User: The target is a GCN5-related N-acetyltransferase from Arcticibacter: MLITPRLILRPLCTEDAYRIHLIRSDKDLNKYLDRRISTGIADAEAHILMIENLVKKKQSMNWAIVEKEEDILIGTIGFWNFDVENEIVEIGYELLPSYQGKGLMIEAMKQVIKFGFEQMNAQSITAFPSVENRKSIALLERAKFSNAHTGSIILNPHESFMNMATYILNR

The starting design is a 69-residue minibinder: RLNFGADPREAAIATEEEIRRAEVSRPELDQIMDEVLGEARDAGDDVLLALLLRLYWILSEEYDEAEAR

Structure prediction before any mutation:
Amino acid sequence: MLITPRLILRPLCTEDAYRIHLIRSDKDLNKYLDRRISTGIADAEAHILMIENLVKKKQSMNWAIVEKEEDILIGTIGFWNFDVENEIVEIGYELLPSYQGKGLMIEAMKQVIKFGFEQMNAQSITAFPSVENRKSIALLERAKFSNAHTGSIILNPHESFMNMATYILNR
Amino acid sequence: RLNFGADPREAAIATEEEIRRAEVSRPELDQIMDEVLGEARDAGDDVLLALLLRLYWILSEEYDEAEAR
């Protein structure tokens, strides 16, 4: 569990399914993502259980972002795609649109980045935003990530590498 | 299988295309990815390593989805 001035970052639980469904079915949040859209609470429950299994296997770390004042889940943040030998992790995050623009995600990211470097012994943290996702790119730059390359080459339009930027933060 | 003189993005895309064209089994995917991740790691190419890790995660989800059908 991580604590910030306005947020509690805690593990997901199946009681979060409704709020997770809201995130994973939101058209704007999924606009730049190539992932399965949640069709109901059962899909969200299955997703939560899948994440819990990945965390148990030490293949992910994942947090619900809970706003302290109203005690509600407003987003998620976590690490994925670990390489234990090189200690590289990928960061992913999302925040419901009504909570964006208030500095909440950068507040969460700073604590999660610190956790990644200090508790998980990560040497590098990576992110792969769509080149069109200006909000995510601005957020990464505020968090001091560096653009490794612009993702202007498109060799396979169906694959996840299309229109993807590569950002990296070294310890 | 890796082409270390190439751009890391192009190398990762070529790896993905080859895996998809060959329609490998899940154990074959795991073996191929172990090899290419090891090669990227040995070369010290952190960008390529990160891209291949993301590719492996993407493909693993697709195999799990297909199996659930």

Where is the site?

Advisor: It spans target strands bearing Ile88, Glu90, Thr126 and Phe128, neighboring loops, and a helical stretch with Phe161 and Met162. All structures and binding effects here are computed, not measured. Each design is built on and compared with the best so far, the reference. Substituted residues are the binder's, and their contact partners are the target's.

User: The start has no reliable pose, so its contacts are unknown. Is it a worse binder after Arg9His, Leu51Ala and Arg54His?

Advisor: Yes, it is predicted to bind worse. Its pose remains uncertain, so contacts cannot explain why.

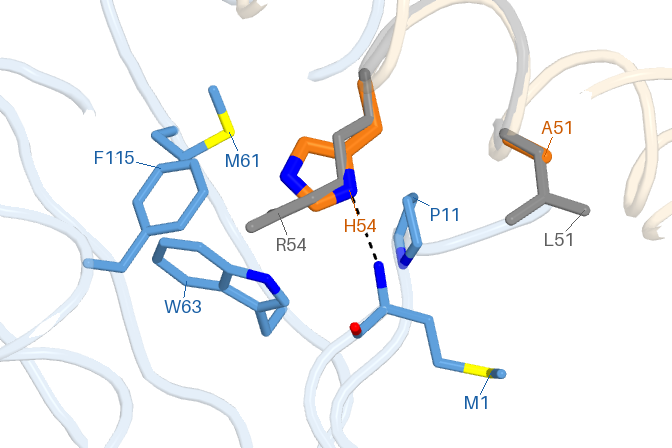
Arg54His and Leu51Ala, with the old binder overlaid on the new pose: old side chains gray, new ones orange, and target residues, including Trp63 and Phe115, blue. In every panel, a dashed line is a polar contact in that particular model; some don't hold up in repeat predictions, and the text doesn't count them.

User: Does Arg9His with Asp46Ile and Leu49Val, again from the start, compromise recognition?

Advisor: No, predicted recognition improves, and this becomes the reference. His9 hydrogen-bonds to target His149 and Thr166. On binder helix 3, Ile46 meets target Asn86 and Ile88, while Val49 meets Asp83 and Ile88. Covering hydrophobic Ile88 with nonpolar side chains plausibly helps.

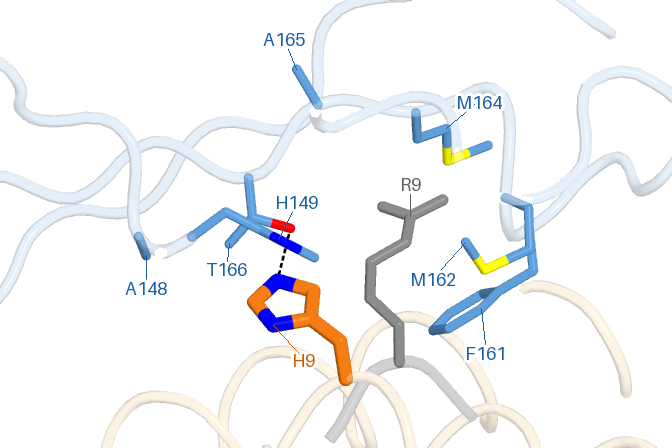
Arg9His with target His149, Phe161 and Thr166.

User: His9 and Val49 make those contacts, while Ala43 has no steady partner. What is the effect of His9Glu, Ala43Glu and Val49Leu?

Advisor: Negative, by prediction. No dependable pose remains. Losing histidine's hydrogen bonds or bringing more negative charge to an acidic site could be responsible.

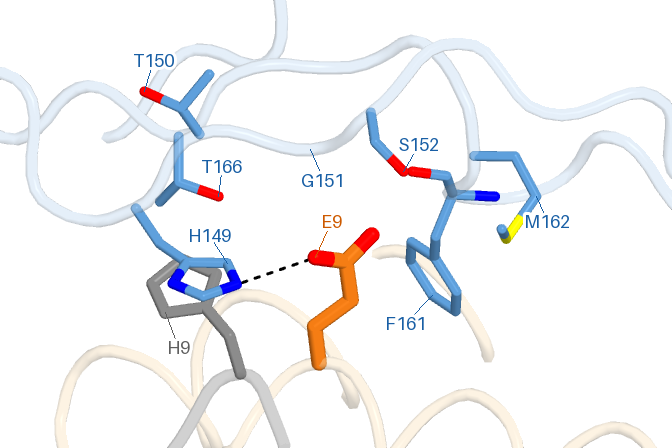
His9Glu with target His149 and Thr166.

User: Ile13 touches target Phe161 and Met162, Leu53 touches Asp83, and Leu55 touches Phe161. Do Ile13Thr, Leu53Met and Leu55Glu make a better binder?

Advisor: No, a worse one in the model, without a clear placement. Polar replacements probably suit the target's oily Phe161 patch poorly.

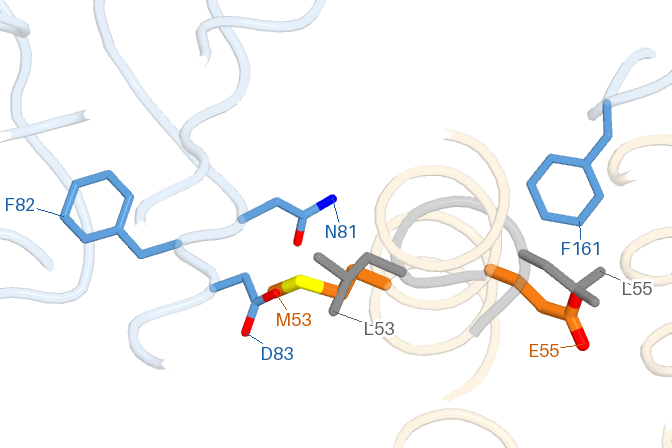
Leu53Met and Leu55Glu with target Asp83 and Phe161.

User: Arg54 salt-bridges target Glu90 and lies against Trp80 and Phe128, Ile58 grazes Phe161, and Glu61 lacks a steady contact. Could Arg54His, Ile58Met and Glu61Gln boost binding?

Advisor: Yes, a boost is predicted, and all three carry forward. His54 hydrogen-bonds to target Glu90 and nestles against Phe128, Phe161 and Met164. Met58 rests on Phe161, while Gln61 stays free. Histidine may suit this mixed polar and aromatic surface, although it also appears in the first, unsuccessful design, so context seems to matter.

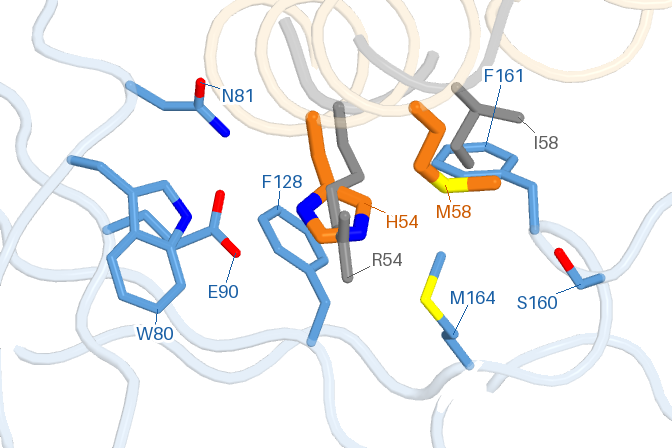
Arg54His and Ile58Met with target Glu90, Phe128 and Phe161.

User: Ala50 sits against target Thr126, while Asp7 brushes His149 and Glu65 brushes Arg36. In what direction, if any, would Asp7Ile, Ala50Ile and Glu65Met move binding?

Advisor: Sharply downward in the prediction, with no trustworthy pose. Isoleucine may be too bulky where Ala50 faces the target's strands.

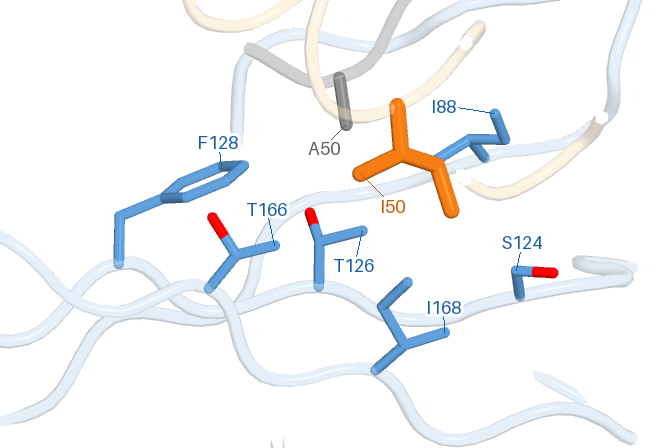
Ala50Ile with target Ile88, Thr126 and Phe128.

User: Ile19 has no steady contact, and Leu51 touches target Phe128 and Phe161. Is the binder worse after Ile19Val and Leu51Ala?

Advisor: No, it is predicted to bind better and becomes the reference. Ala51 keeps both aromatic partners, and binder Glu16 gains hydrogen bonds to target Ser160 and the Phe161 backbone. Alanine may let the helices settle closer in this background, though it does not rescue the first design.

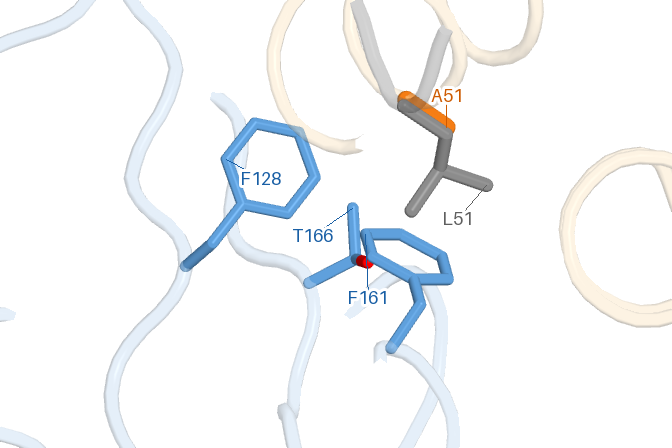
Leu51Ala with target Phe128 and Phe161.

User: Glu16 makes those bonds, and Ile46 and Val49 cover target Ile88. Do Glu16Ala, Ile46Asp and Val49Leu compromise recognition?

Advisor: Yes, modelled recognition suffers greatly. The pose shifts: Ala16 touches target Phe161 without hydrogen bonding, Asp46 disengages, and Leu49 meets Asn86 and Ile88. Weakening a polar anchor and a hydrophobic one together probably explains the drop.

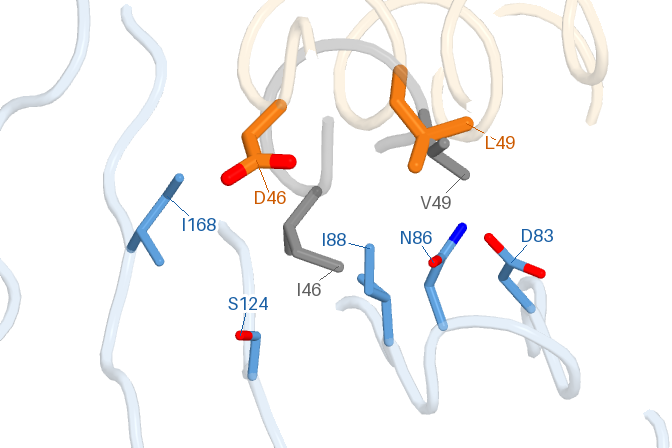
Val49Leu and Ile46Asp with target Asp83, Asn86 and Ile88.

User: Glu10 skims target His149, Val47 skims Ala148, Thr166 and Ile168, and Glu16 holds Ser160 and Phe161. What is the effect of Glu10Met, Glu16Lys and Val47Leu?

Advisor: Negative, as computed. In a shifted pose, Lys16 salt-bridges target Asp34, while Met10 and Leu47 make only glancing contacts. The bridge apparently cannot repay the hydrogen bonds lost from binder Glu16 and His9.

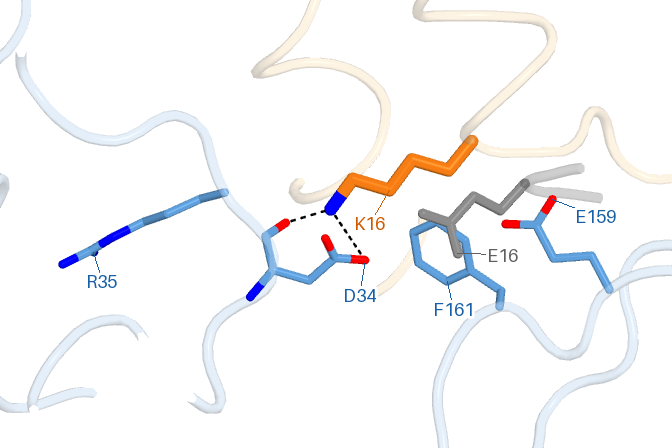
Glu16Lys with target Asp34 and Phe161, the old binder overlaid on the new pose.

User: Asp7 grazes target His149, Val49 contacts Asp83 and Ile88, and Ala51 contacts Phe128 and Phe161. Do Asp7Pro, Val49Phe and Ala51Leu make a better binder?

Advisor: No, a far worse one is predicted, and its placement is unresolved. Larger side chains at 49 and 51 may hold helix 3 away from the target.

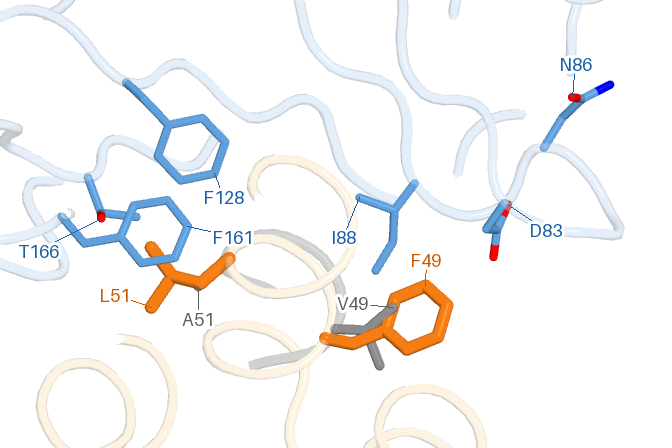
Ala51Leu and Val49Phe with target Ile88, Phe128 and Phe161.

User: His9 bonds to target Thr166, Arg41 salt-bridges Asp83, and Leu53 touches Asp83 while its backbone bonds to Asn81. Could His9Asn, Arg41Asn and Leu53Tyr boost binding?

Advisor: No, expected binding falls steeply, and no reliable pose emerges. Asparagine cannot keep the salt bridge, and tyrosine may crowd the target's loop.

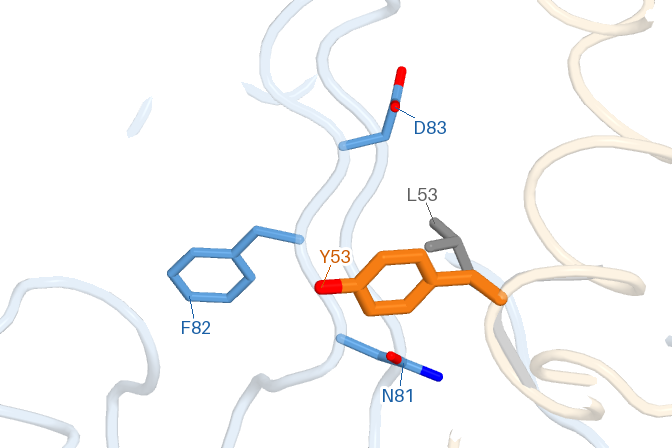
Leu53Tyr overlaid on the earlier pose, with target Asn81, Phe82 and Asp83.

User: Ala12 touches target Phe161, Trp57 leans on Trp80, and Thr15 has no steady partner. Which way, if any, would Ala12Val, Thr15Val and Trp57Ser move binding?

Advisor: Upward in the model, making this the reference. Val12 still touches target Phe161, Val15 stays free, and Ser57 hydrogen-bonds to Asn81. Binder Gln61 also reaches target Arg35. A small polar residue may fit beside Asn81 better than tryptophan, though the valines could contribute.

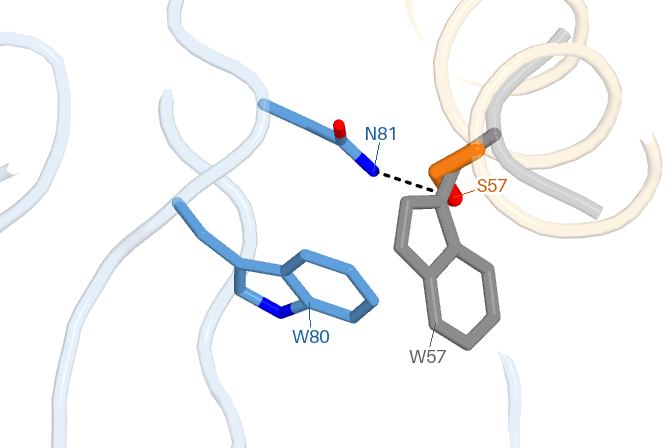
Trp57Ser with target Trp80 and Asn81.

User: Val47 now rests on target Ala148, while Phe4 and Tyr56 lack steady contacts. Is the binder worse after Phe4Leu, Val47Ile and Tyr56Arg?

Advisor: No, predicted binding is about the same, so the reference stands. Ile47 trades target Ala148 for Ile168, plausibly an even hydrophobic exchange, and the other two stay unengaged.

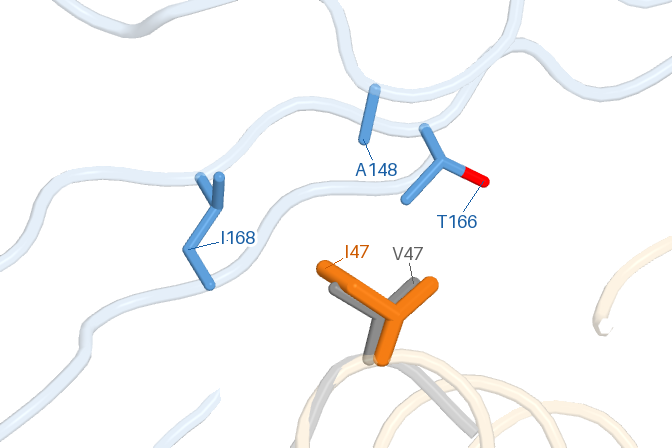
Val47Ile with target Ala148 and Ile168.

User: Ile13 touches target Met162, while Met33 and Tyr56 have no regular partners. Do Ile13Val, Met33Phe and Tyr56Arg compromise recognition?

Advisor: No, computed recognition is essentially unaffected, and none is kept. Val13 touches target Phe161 and Met162, so it probably does isoleucine's job. Phe33 and Arg56 find no partners.

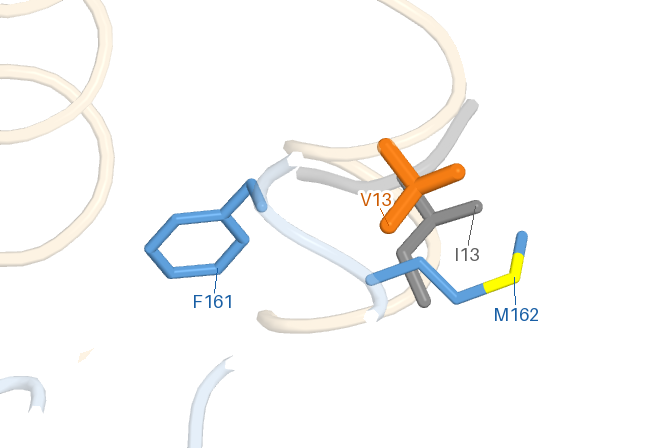
Ile13Val with target Phe161 and Met162.

User: Val47 meets target Ala148, Leu53 meets Asn81 and Asp83, and Glu62 lies near like-charged Asp34. What is the effect of Val47Met, Leu53Glu and Glu62Val?

Advisor: Negative, and strongly so in the prediction. The pose becomes uncertain. Glu53 may repel target Asp83, outweighing any relief from removing Glu62's charge.

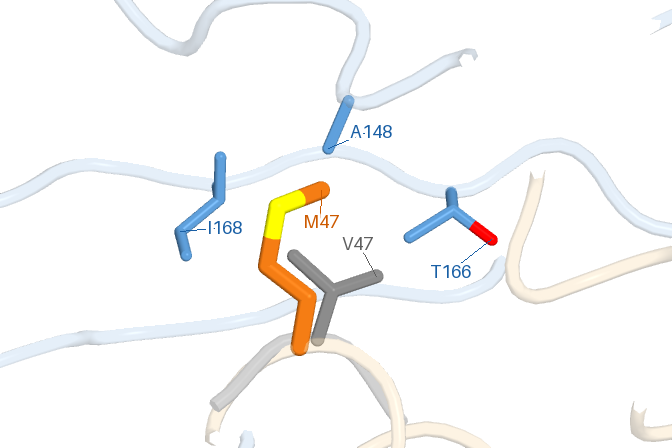
Val47Met overlaid on the earlier pose, with target Ala148, Thr166 and Ile168.

User: With Ile13 on target Met162 and Ala22 unengaged, do Ile13Val and Ala22Asn make a better binder?

Advisor: No, modelled binding hardly differs, and the reference holds. Val13 again reaches target Phe161 and Met162, while Asn22 has no steady contact and so probably matters little.

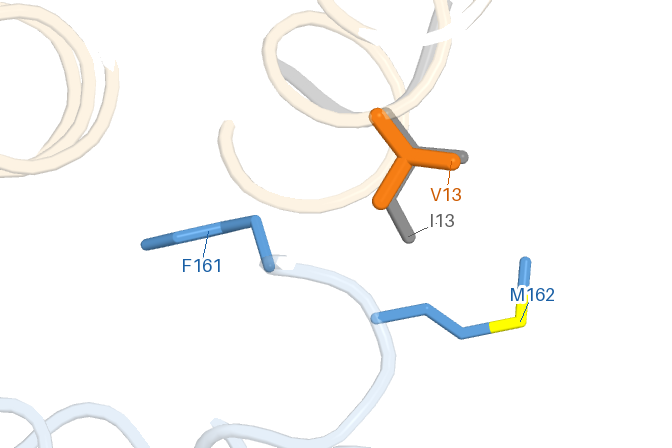
Ile13Val beside target Phe161 and Met162.

User: Gln31 also lacks a steady contact. Could Gln31Arg with Ile13Val boost binding?

Advisor: No, predicted binding stays level, and neither is kept. Val13 makes the same contacts and binder His9 picks up target Met162, apparently without net benefit.

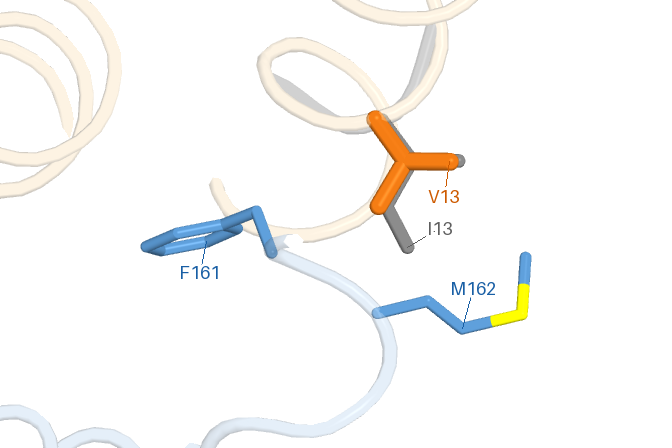
Ile13Val shown against target Phe161 and Met162.

User: Which design is best overall?

Advisor: The reference carrying Arg9His, Ala12Val, Thr15Val, Ile19Val, Asp46Ile, Leu49Val, Leu51Ala, Arg54His, Trp57Ser, Ile58Met and Glu61Gln. It has a confidently modelled interface and far better predicted binding than the start: RLNFGADPHEAVIAVEEEVRRAEVSRPELDQIMDEVLGEARDAGDIVLVAALLHLYSMLSQEYDEAEAR

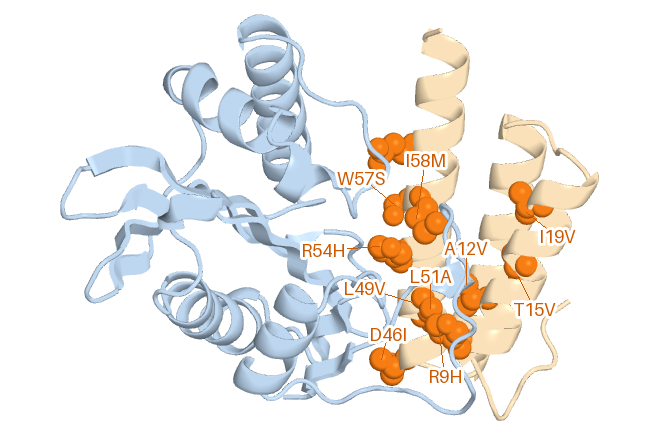
The final complex, with the target pale blue, the binder pale orange, and side chains that differ from the start as orange spheres.

User: What does this target want from a binder?

Advisor: Because the substitutions come in groups, individual roles are inferred. The predictions favor compact nonpolar residues: Val12 and isoleucine or valine at 13 against target Phe161 and Met162, Ile46 and Val49 over Ile88, and alanines at 50 and 51 against Phe128. Binder Leu53 covers target Asn81 and Asp83, and Met58 ends up against Glu159, Ser160 and Met164.

They also favor polar anchors from binder to target: His9 to Thr166, Glu16 to Ser160 and the Phe161 backbone, Arg41 to Asp83, His54 to Glu90, and Ser57 to Asn81.

They disfavor designs that remove the anchors at 9, 16 or 41, add bulk at 49 to 51, or place acidic side chains at 9, 46, 53 or 55.